Mutating a nanobody against an Enterococcus homing endonuclease

The target is a homing endonuclease LAGLIDADG domain-containing protein from Enterococcus.

Target sequence, possibly a single domain: MGLKLSEQERKIATILSTGVVYTIIIDSSVDCQDPSKQNKLHKLGVWKYFNGKKNKGTLTSTLSKNELLDKLEFIFGKNMISLKKSNGSPFQGLPI

Starting nanobody, numbered sequentially rather than by an antibody scheme: QVQLVESGGGLVQAGGSLRLSCGASGTNSLPVTDGWYRQASGKQRELVASIRMSGLTNYADSVKGRFTISRDNAKNTVYLQMNSLKPEDTAVYYCKAERIKNFLIRDYWGQGTQVTVSS

Predicted complex (target, then binder):
Amino acid sequence: MGLKLSEQERKIATILSTGVVYTIIIDSSVDCQDPSKQNKLHKLGVWKYFNGKKNKGTLTSTLSKNELLDKLEFIFGKNMISLKKSNGSPFQGLPI
Amino acid sequence: QVQLVESGGGLVQAGGSLRLSCGASGTNSLPVTDGWYRQASGKQRELVASIRMSGLTNYADSVKGRFTISRDNAKNTVYLQMNSLKPEDTAVYYCKAERIKNFLIRDYWGQGTQVTVSS
């Protein structure tokens, strides 16, 4: 059976193939798992959290660093976000 | 949930070859990146090879030219062809799979398969 992709899955695949990987740290005072914010966060790209940590991980996005920072700070507050462009894939070099 | 099952490990003489397989089962998850890690006794686990959704591969310097990662999407199986094996390749080899659902990537690991290369 071949892989058939929904519209959402096609959008995700495009982000993963063309986007930039960012390392992200969100201030521990912020509830980054708040369900009311999930739709806004999904619009920014594809997320991964390191080893179950809620506030550290990666974000793969087609948006620029500045656009991402603006949108993330609108969601979580000014100065709550550390965002750094990654030189590697989310798979390579990730801690266990 | 995704479950990973490795096979193909064993004992082999230096200069020999082995092919590791990692079969993935489960639904509702889009495959992203698959790979192989290894952990020798007393050492940290290290990336050996990975293959992305696009087919792009990456290898540790110590295995370039000797190991080949490949993926059969129809069988949801990832392979590691290991040629020209050296005693230094002796380790437990772990399959790792990245799967995505609802814009969130999750990691899955196999139980490991022992590869022992005798001199």

All structures and binding effects described here are computed predictions, not measurements.

1. Should K96V and N102Y be made, recognition of the target is predicted to continue essentially unaltered. In the binder's CDR3, V96 removes a positive charge near target K48 and only grazes target L94. Y102 rests against target H42, replacing a backbone hydrogen bond to it. Relieved repulsion may offset the lost bond, and the starting design remains the incumbent, the best so far.

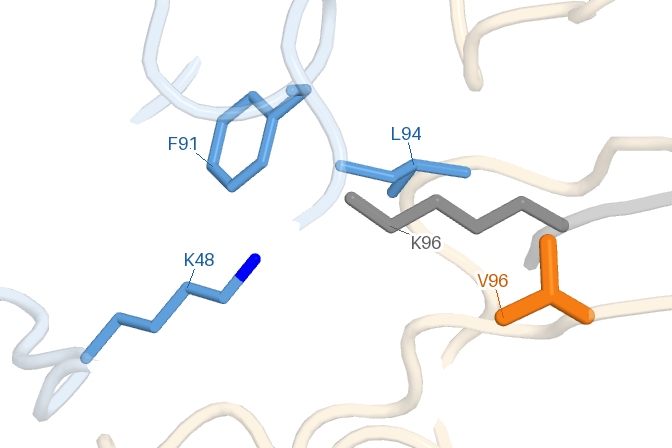
K96V, with the old side chain gray, the new one orange and target K48, F91 and L94 blue. Throughout, dashed lines are the polar contacts of just the one model drawn; the description keeps to bonds found in a majority of the models.

2. Should the binder carry L30F and F103L, its predicted affinity falls. In the incumbent, L30 of CDR1 touches target I12, while F103 of CDR3 lies against target Q8, K11, I12, I15 and H42 and pairs its backbone with target W47. Leucine may cover this helical surface less well, but the design has no reliable pose to show it.

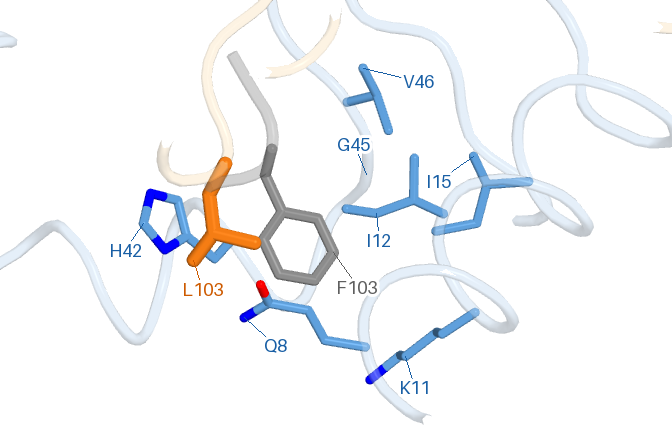
F103L overlaid on the incumbent's pose, near target Q8, K11, I12 and I15.

3. Once I100F and L104Y are introduced, the nanobody is expected to bind neither more tightly nor more weakly. In CDR3, F100 keeps target I12 and adds V46. Y104 keeps target W47, trades Y49 for F50 and N51, and hydrogen-bonds to Q38 and the F50 backbone. Binder F103, however, loses target Q8, I12 and its backbone bond to W47, perhaps cancelling these gains.

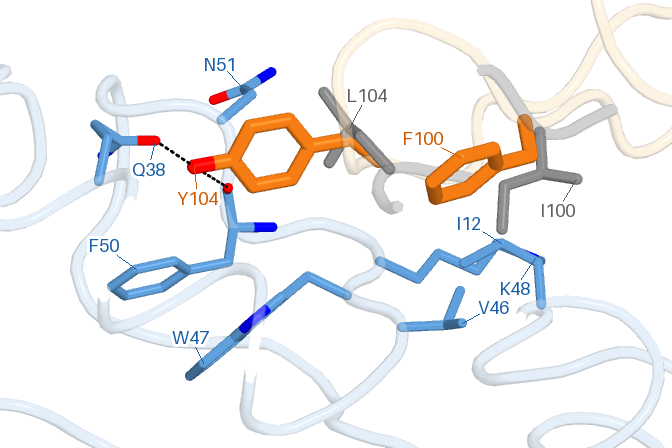
L104Y and I100F among target I12, Q38, V46, W47, F50 and N51.

4. Should D34S be made, modelled recognition deteriorates. D34, in CDR1, has no steady contact with the target, and the mutant cannot be placed with confidence, so contacts do not explain the loss.

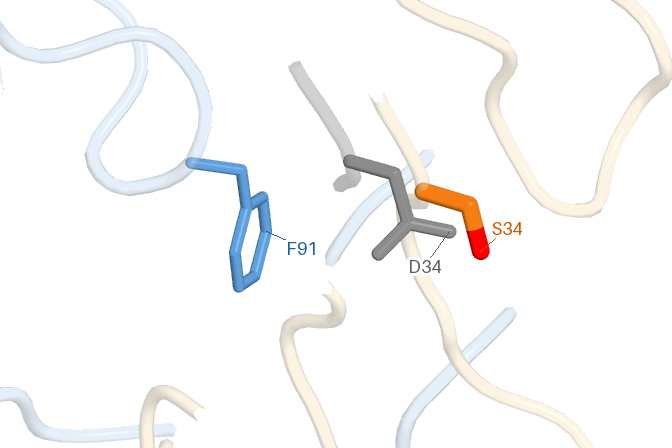
D34S, shown with target F91.

5. Should the binder carry L30M and F103P, its affinity is predicted to fall sharply. No dependable pose emerges. Proline lacks both the aromatic ring and the backbone NH of F103, so it could disrupt helix packing and the pairing with target W47, although L30M may contribute.

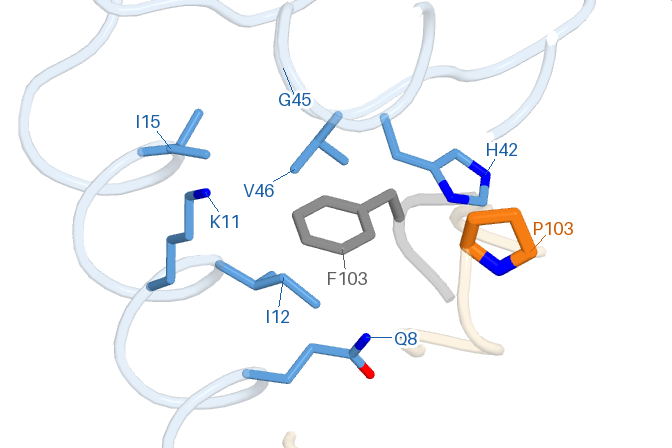
F103P overlaid on the incumbent's pose, near target I12, I15, H42 and V46.

6. Once T33A is introduced, the nanobody becomes a tighter binder in the prediction, and this design is the new incumbent. T33 in CDR1 leans on target F91, whereas A33 has no steady partner. The smaller side chain may ease the fit, but the contacts alone do not account for the gain.

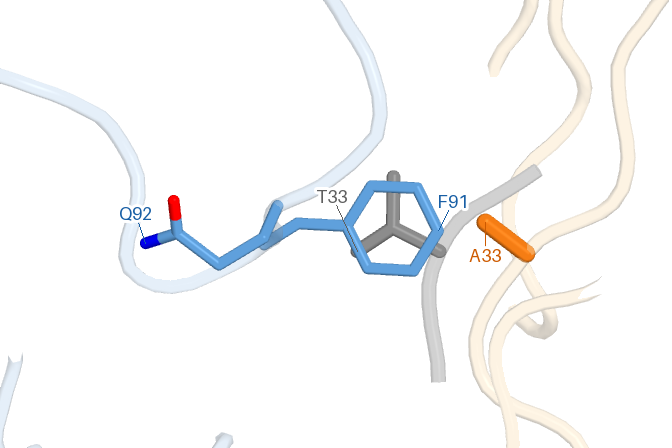
T33A beside target F91 and Q92.

7. Should L30F and E98A be made, predicted recognition barely changes, and the incumbent stays. F30 settles against target L5, E9 and I12, which L30 only brushes. In CDR3, A98 gives up a salt bridge to target K48 and a hydrogen bond to the G93 backbone. As the binder shifts, its I105 gains target P90 and its F103 loses target I15. New packing may balance the lost polar bonds.

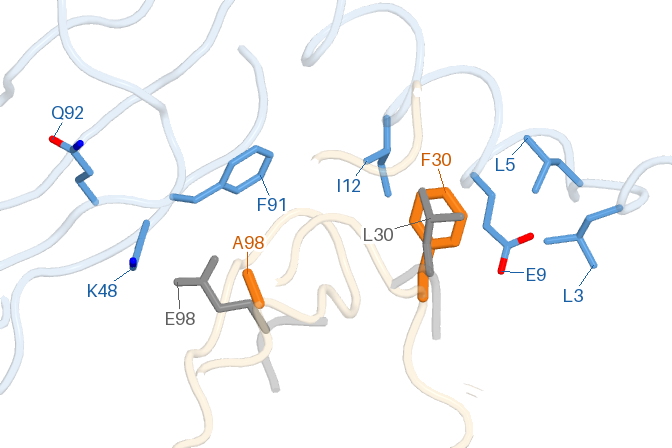
L30F and E98A with target L5, E9, I12, K48 and F91.

8. Should the binder carry V32S and F103L, its computed affinity drops steeply. Serine puts a polar group where V32 of CDR1 meets target F91, and leucine removes the ring lying against target I12 and its neighbours. Both hydrophobic contacts may suffer, though the pose is uncertain.

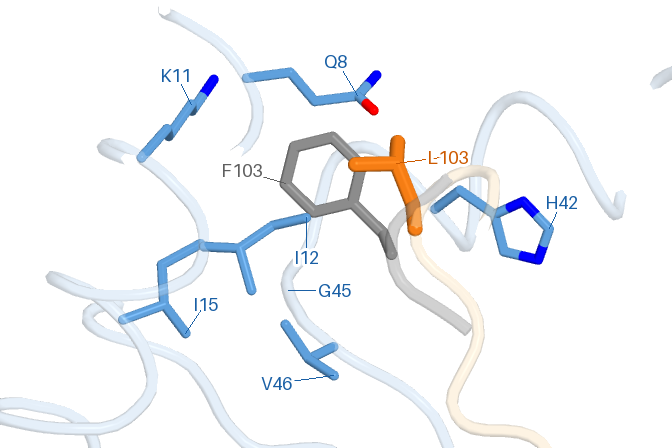
F103L overlaid on the incumbent's pose, near target I12, I15, G45 and V46.

9. Once F103N is introduced, the nanobody is predicted to become a weaker binder. N103 merely skims target Q8 and I12, and the backbone pairing with target W47 disappears. The binder moves, bringing its L30 onto target A13 and its Y37 and S50 onto target F91. In this pose, asparagine apparently offers too little in return for the ring.

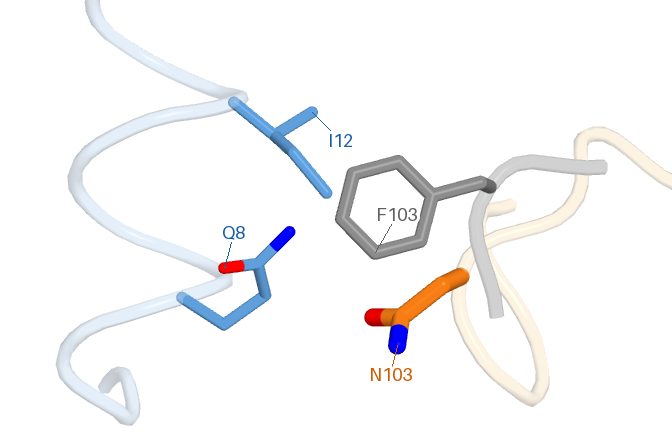
F103N near target Q8 and I12, with the incumbent overlaid on the new pose.

10. Should I100V and I105M be made, recognition is expected to improve, and both mutations are carried forward. In CDR3, V100 keeps target I12 and exchanges L16 for V46. M105 picks up target L16 while retaining V46, K48 and the backbone bond to W47, though binder E98 stops packing against target G93. Flexible methionine beside a smaller valine may fill this hydrophobic patch better.

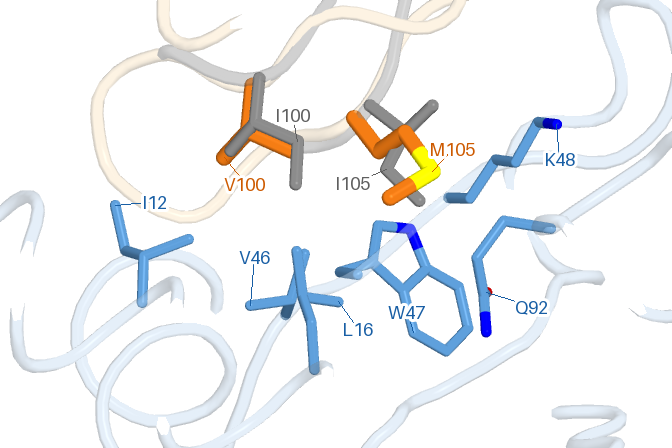
I105M and I100V with target I12, L16, V46, W47 and K48.

11. Should the binder carry R52S and F103L, its predicted affinity falls greatly. In CDR2, S52 contacts target L94, whereas R52 grazes target F91. L103 preserves the backbone bond to target W47 and packing on I12, but loses Q8, K11 and I15. Reduced helix coverage is a plausible cause, although losing the arginine may also matter.

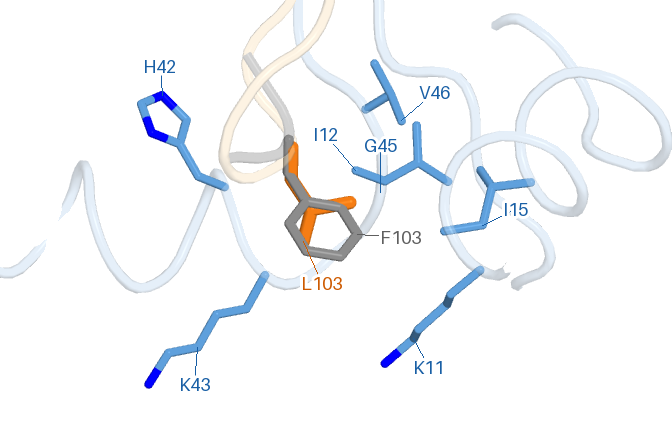
F103L with target K11, I12, I15 and H42.

12. Once N102S and F103P are introduced, the nanobody is modelled as a much weaker binder, with no trustworthy pose. N102 only brushes target Q8 and H42, so suspicion falls mainly on proline, which again replaces a residue whose backbone pairs with target W47.

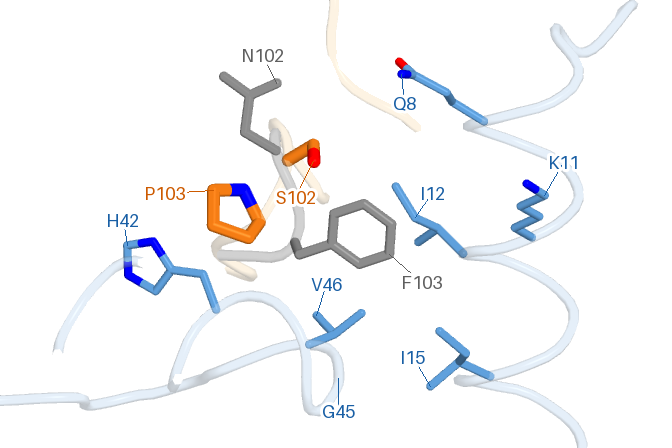
F103P and N102S with target Q8, I12, H42 and G45.

13. Should L30E and S50N be made, predicted recognition deteriorates severely. L30 lies against target E9 and I12, whereas E30 loses I12 and brings its negative charge close to E9. Binder V100 and F103 also lose target V46 and I15, respectively. Since N50 in CDR2 keeps the contact with target F91, charge repulsion seems the likelier cause.

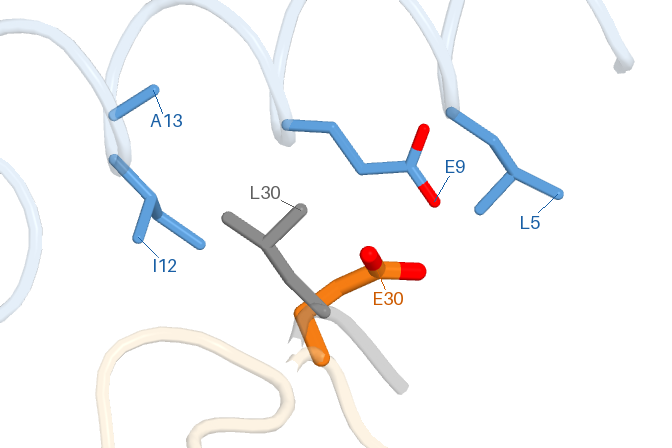
L30E with target L5, E9, I12 and A13.

14. Should the binder carry E98I and V100P, its affinity is expected to hold roughly steady, and neither mutation is kept. I98 replaces the salt bridge to target K48 with packing, and P100 retains target I12 but not V46. In a shifted pose, binder L30 gains target L5 and A13 and swaps packing on E9 for a backbone hydrogen bond, possibly compensating.

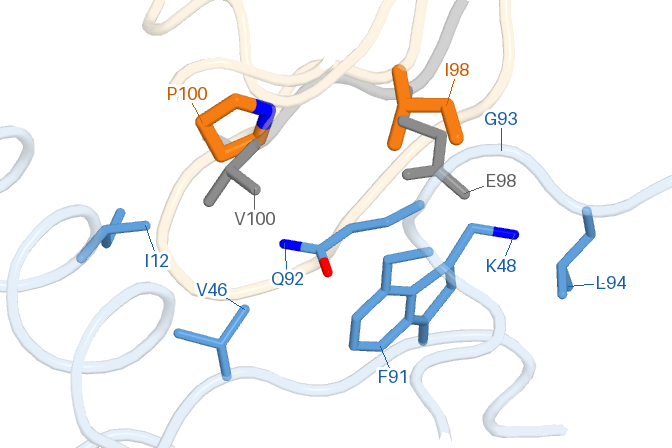
E98I and V100P with target I12, V46, K48 and F91.

15. Once L104G and M105I are introduced, the nanobody is predicted to bind far more weakly, and its pose is unresolved. M105I restores the starting residue, which did not reach target L16. Glycine removes the side chain lying on target W47 and Y49 and may loosen the paired backbone, probably the greater cost.

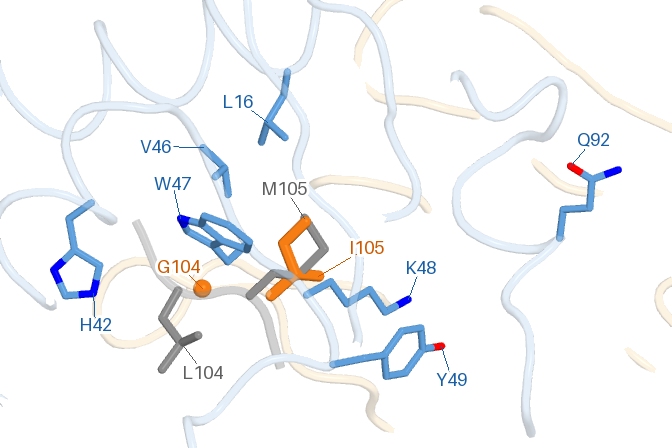
M105I and L104G with target L16, V46, W47, K48 and Y49.

16. Should S50G and F103N be made, computed recognition stays about level, leaving the incumbent in place. G50 loses target F91. N103 leaves the helix around target I12, but now keeps the bond to W47, rests on H42 and hydrogen-bonds to the H42 and G45 backbones. These polar bonds, absent in design 9, may make up for the ring.

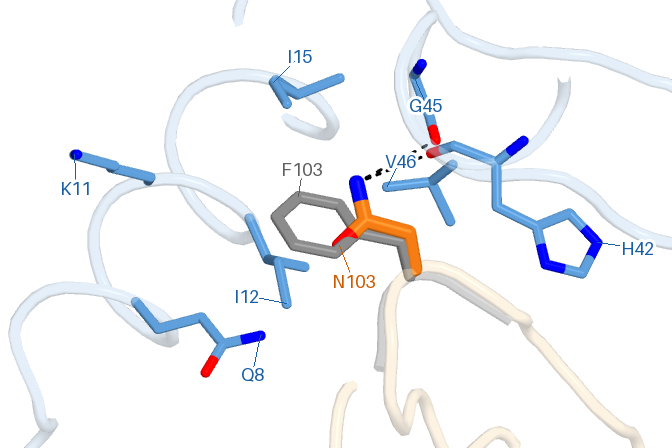
F103N with target I12, H42, G45 and V46.

17. Should the binder carry L30M and E98V, its predicted affinity rises, giving a new incumbent. M30 keeps target E9 and I12, while V98 trades the salt bridge with target K48 for packing on F91. The pose shifts so that binder V32 meets target F91, framework L47 meets target L94, and framework Y37 hydrogen-bonds to the target G93 backbone. Broader contact with this loop may outweigh the salt bridge.

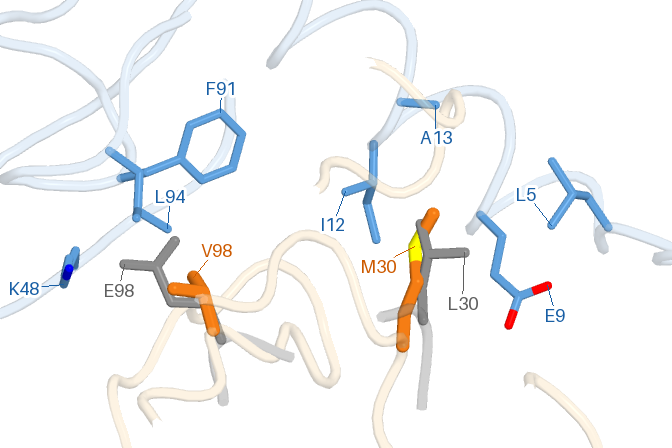
L30M and E98V with target E9, I12, K48, F91 and L94.

18. Once D34E and F103N are introduced, the nanobody is predicted to become a tighter binder, and both mutations are kept. N103 exchanges the ring's packing around target I12 for the hydrogen bonds seen in design 16. E34 grazes target I96, whereas D34 has no steady contact. The binder shifts: its A33 and S50 reach target I96, its Y37 bond moves to the target P95 backbone, and its V32 and L47 release target F91 and L94. Neither mutation can be credited alone.

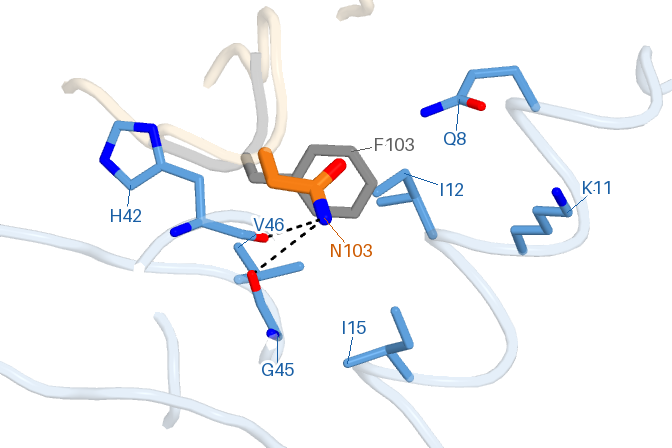
F103N with target Q8, I12, H42, G45 and V46.

Design 18 is the best overall and is predicted to bind far better than the start, with a confidently modelled interface. It carries L30M, T33A, D34E, E98V, I100V, F103N and I105M.

Final sequence: QVQLVESGGGLVQAGGSLRLSCGASGTNSMPVAEGWYRQASGKQRELVASIRMSGLTNYADSVKGRFTISRDNAKNTVYLQMNSLKPEDTAVYYCKAVRVKNNLMRDYWGQGTQVTVSS

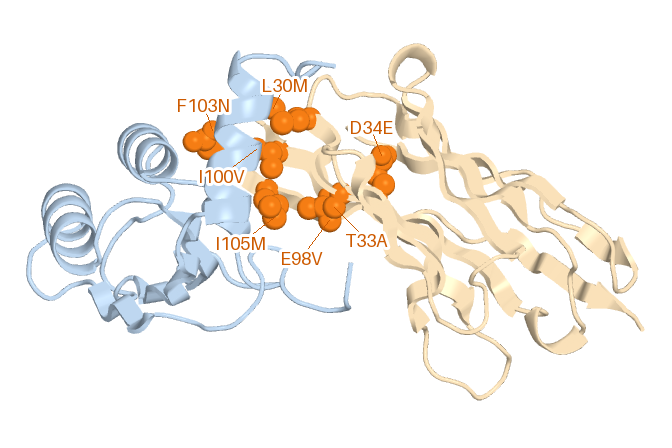
The final complex, with the target pale blue, the binder pale orange and mutated side chains as orange spheres.

The predictions favor a CDR3 whose backbone pairs with target W47 through positions 103 and 105, supported by hydrophobic side chains: compact V100 on target I12 and V46, L104 on target W47 and Y49, and flexible M105 reaching target L16. Position 103 suits either phenylalanine covering the helix or asparagine bonding to the target H42 and G45 backbones, although asparagine depends on the accompanying mutations. Binder D107 supplies a salt bridge to target K48, while position 98 can be hydrophobic.

The target's loop from F91 to I96 is the other main surface. There the predictions favor small binder residues A33 and S50, together with V98, packing from framework R45 and L47, and hydrogen bonds from Y37 and R52 to the loop's backbone. They disfavor serine at binder position 34 and, on the evidence of paired mutations only, proline or leucine at 103, glycine at 104, and a negative charge at 30 beside target E9.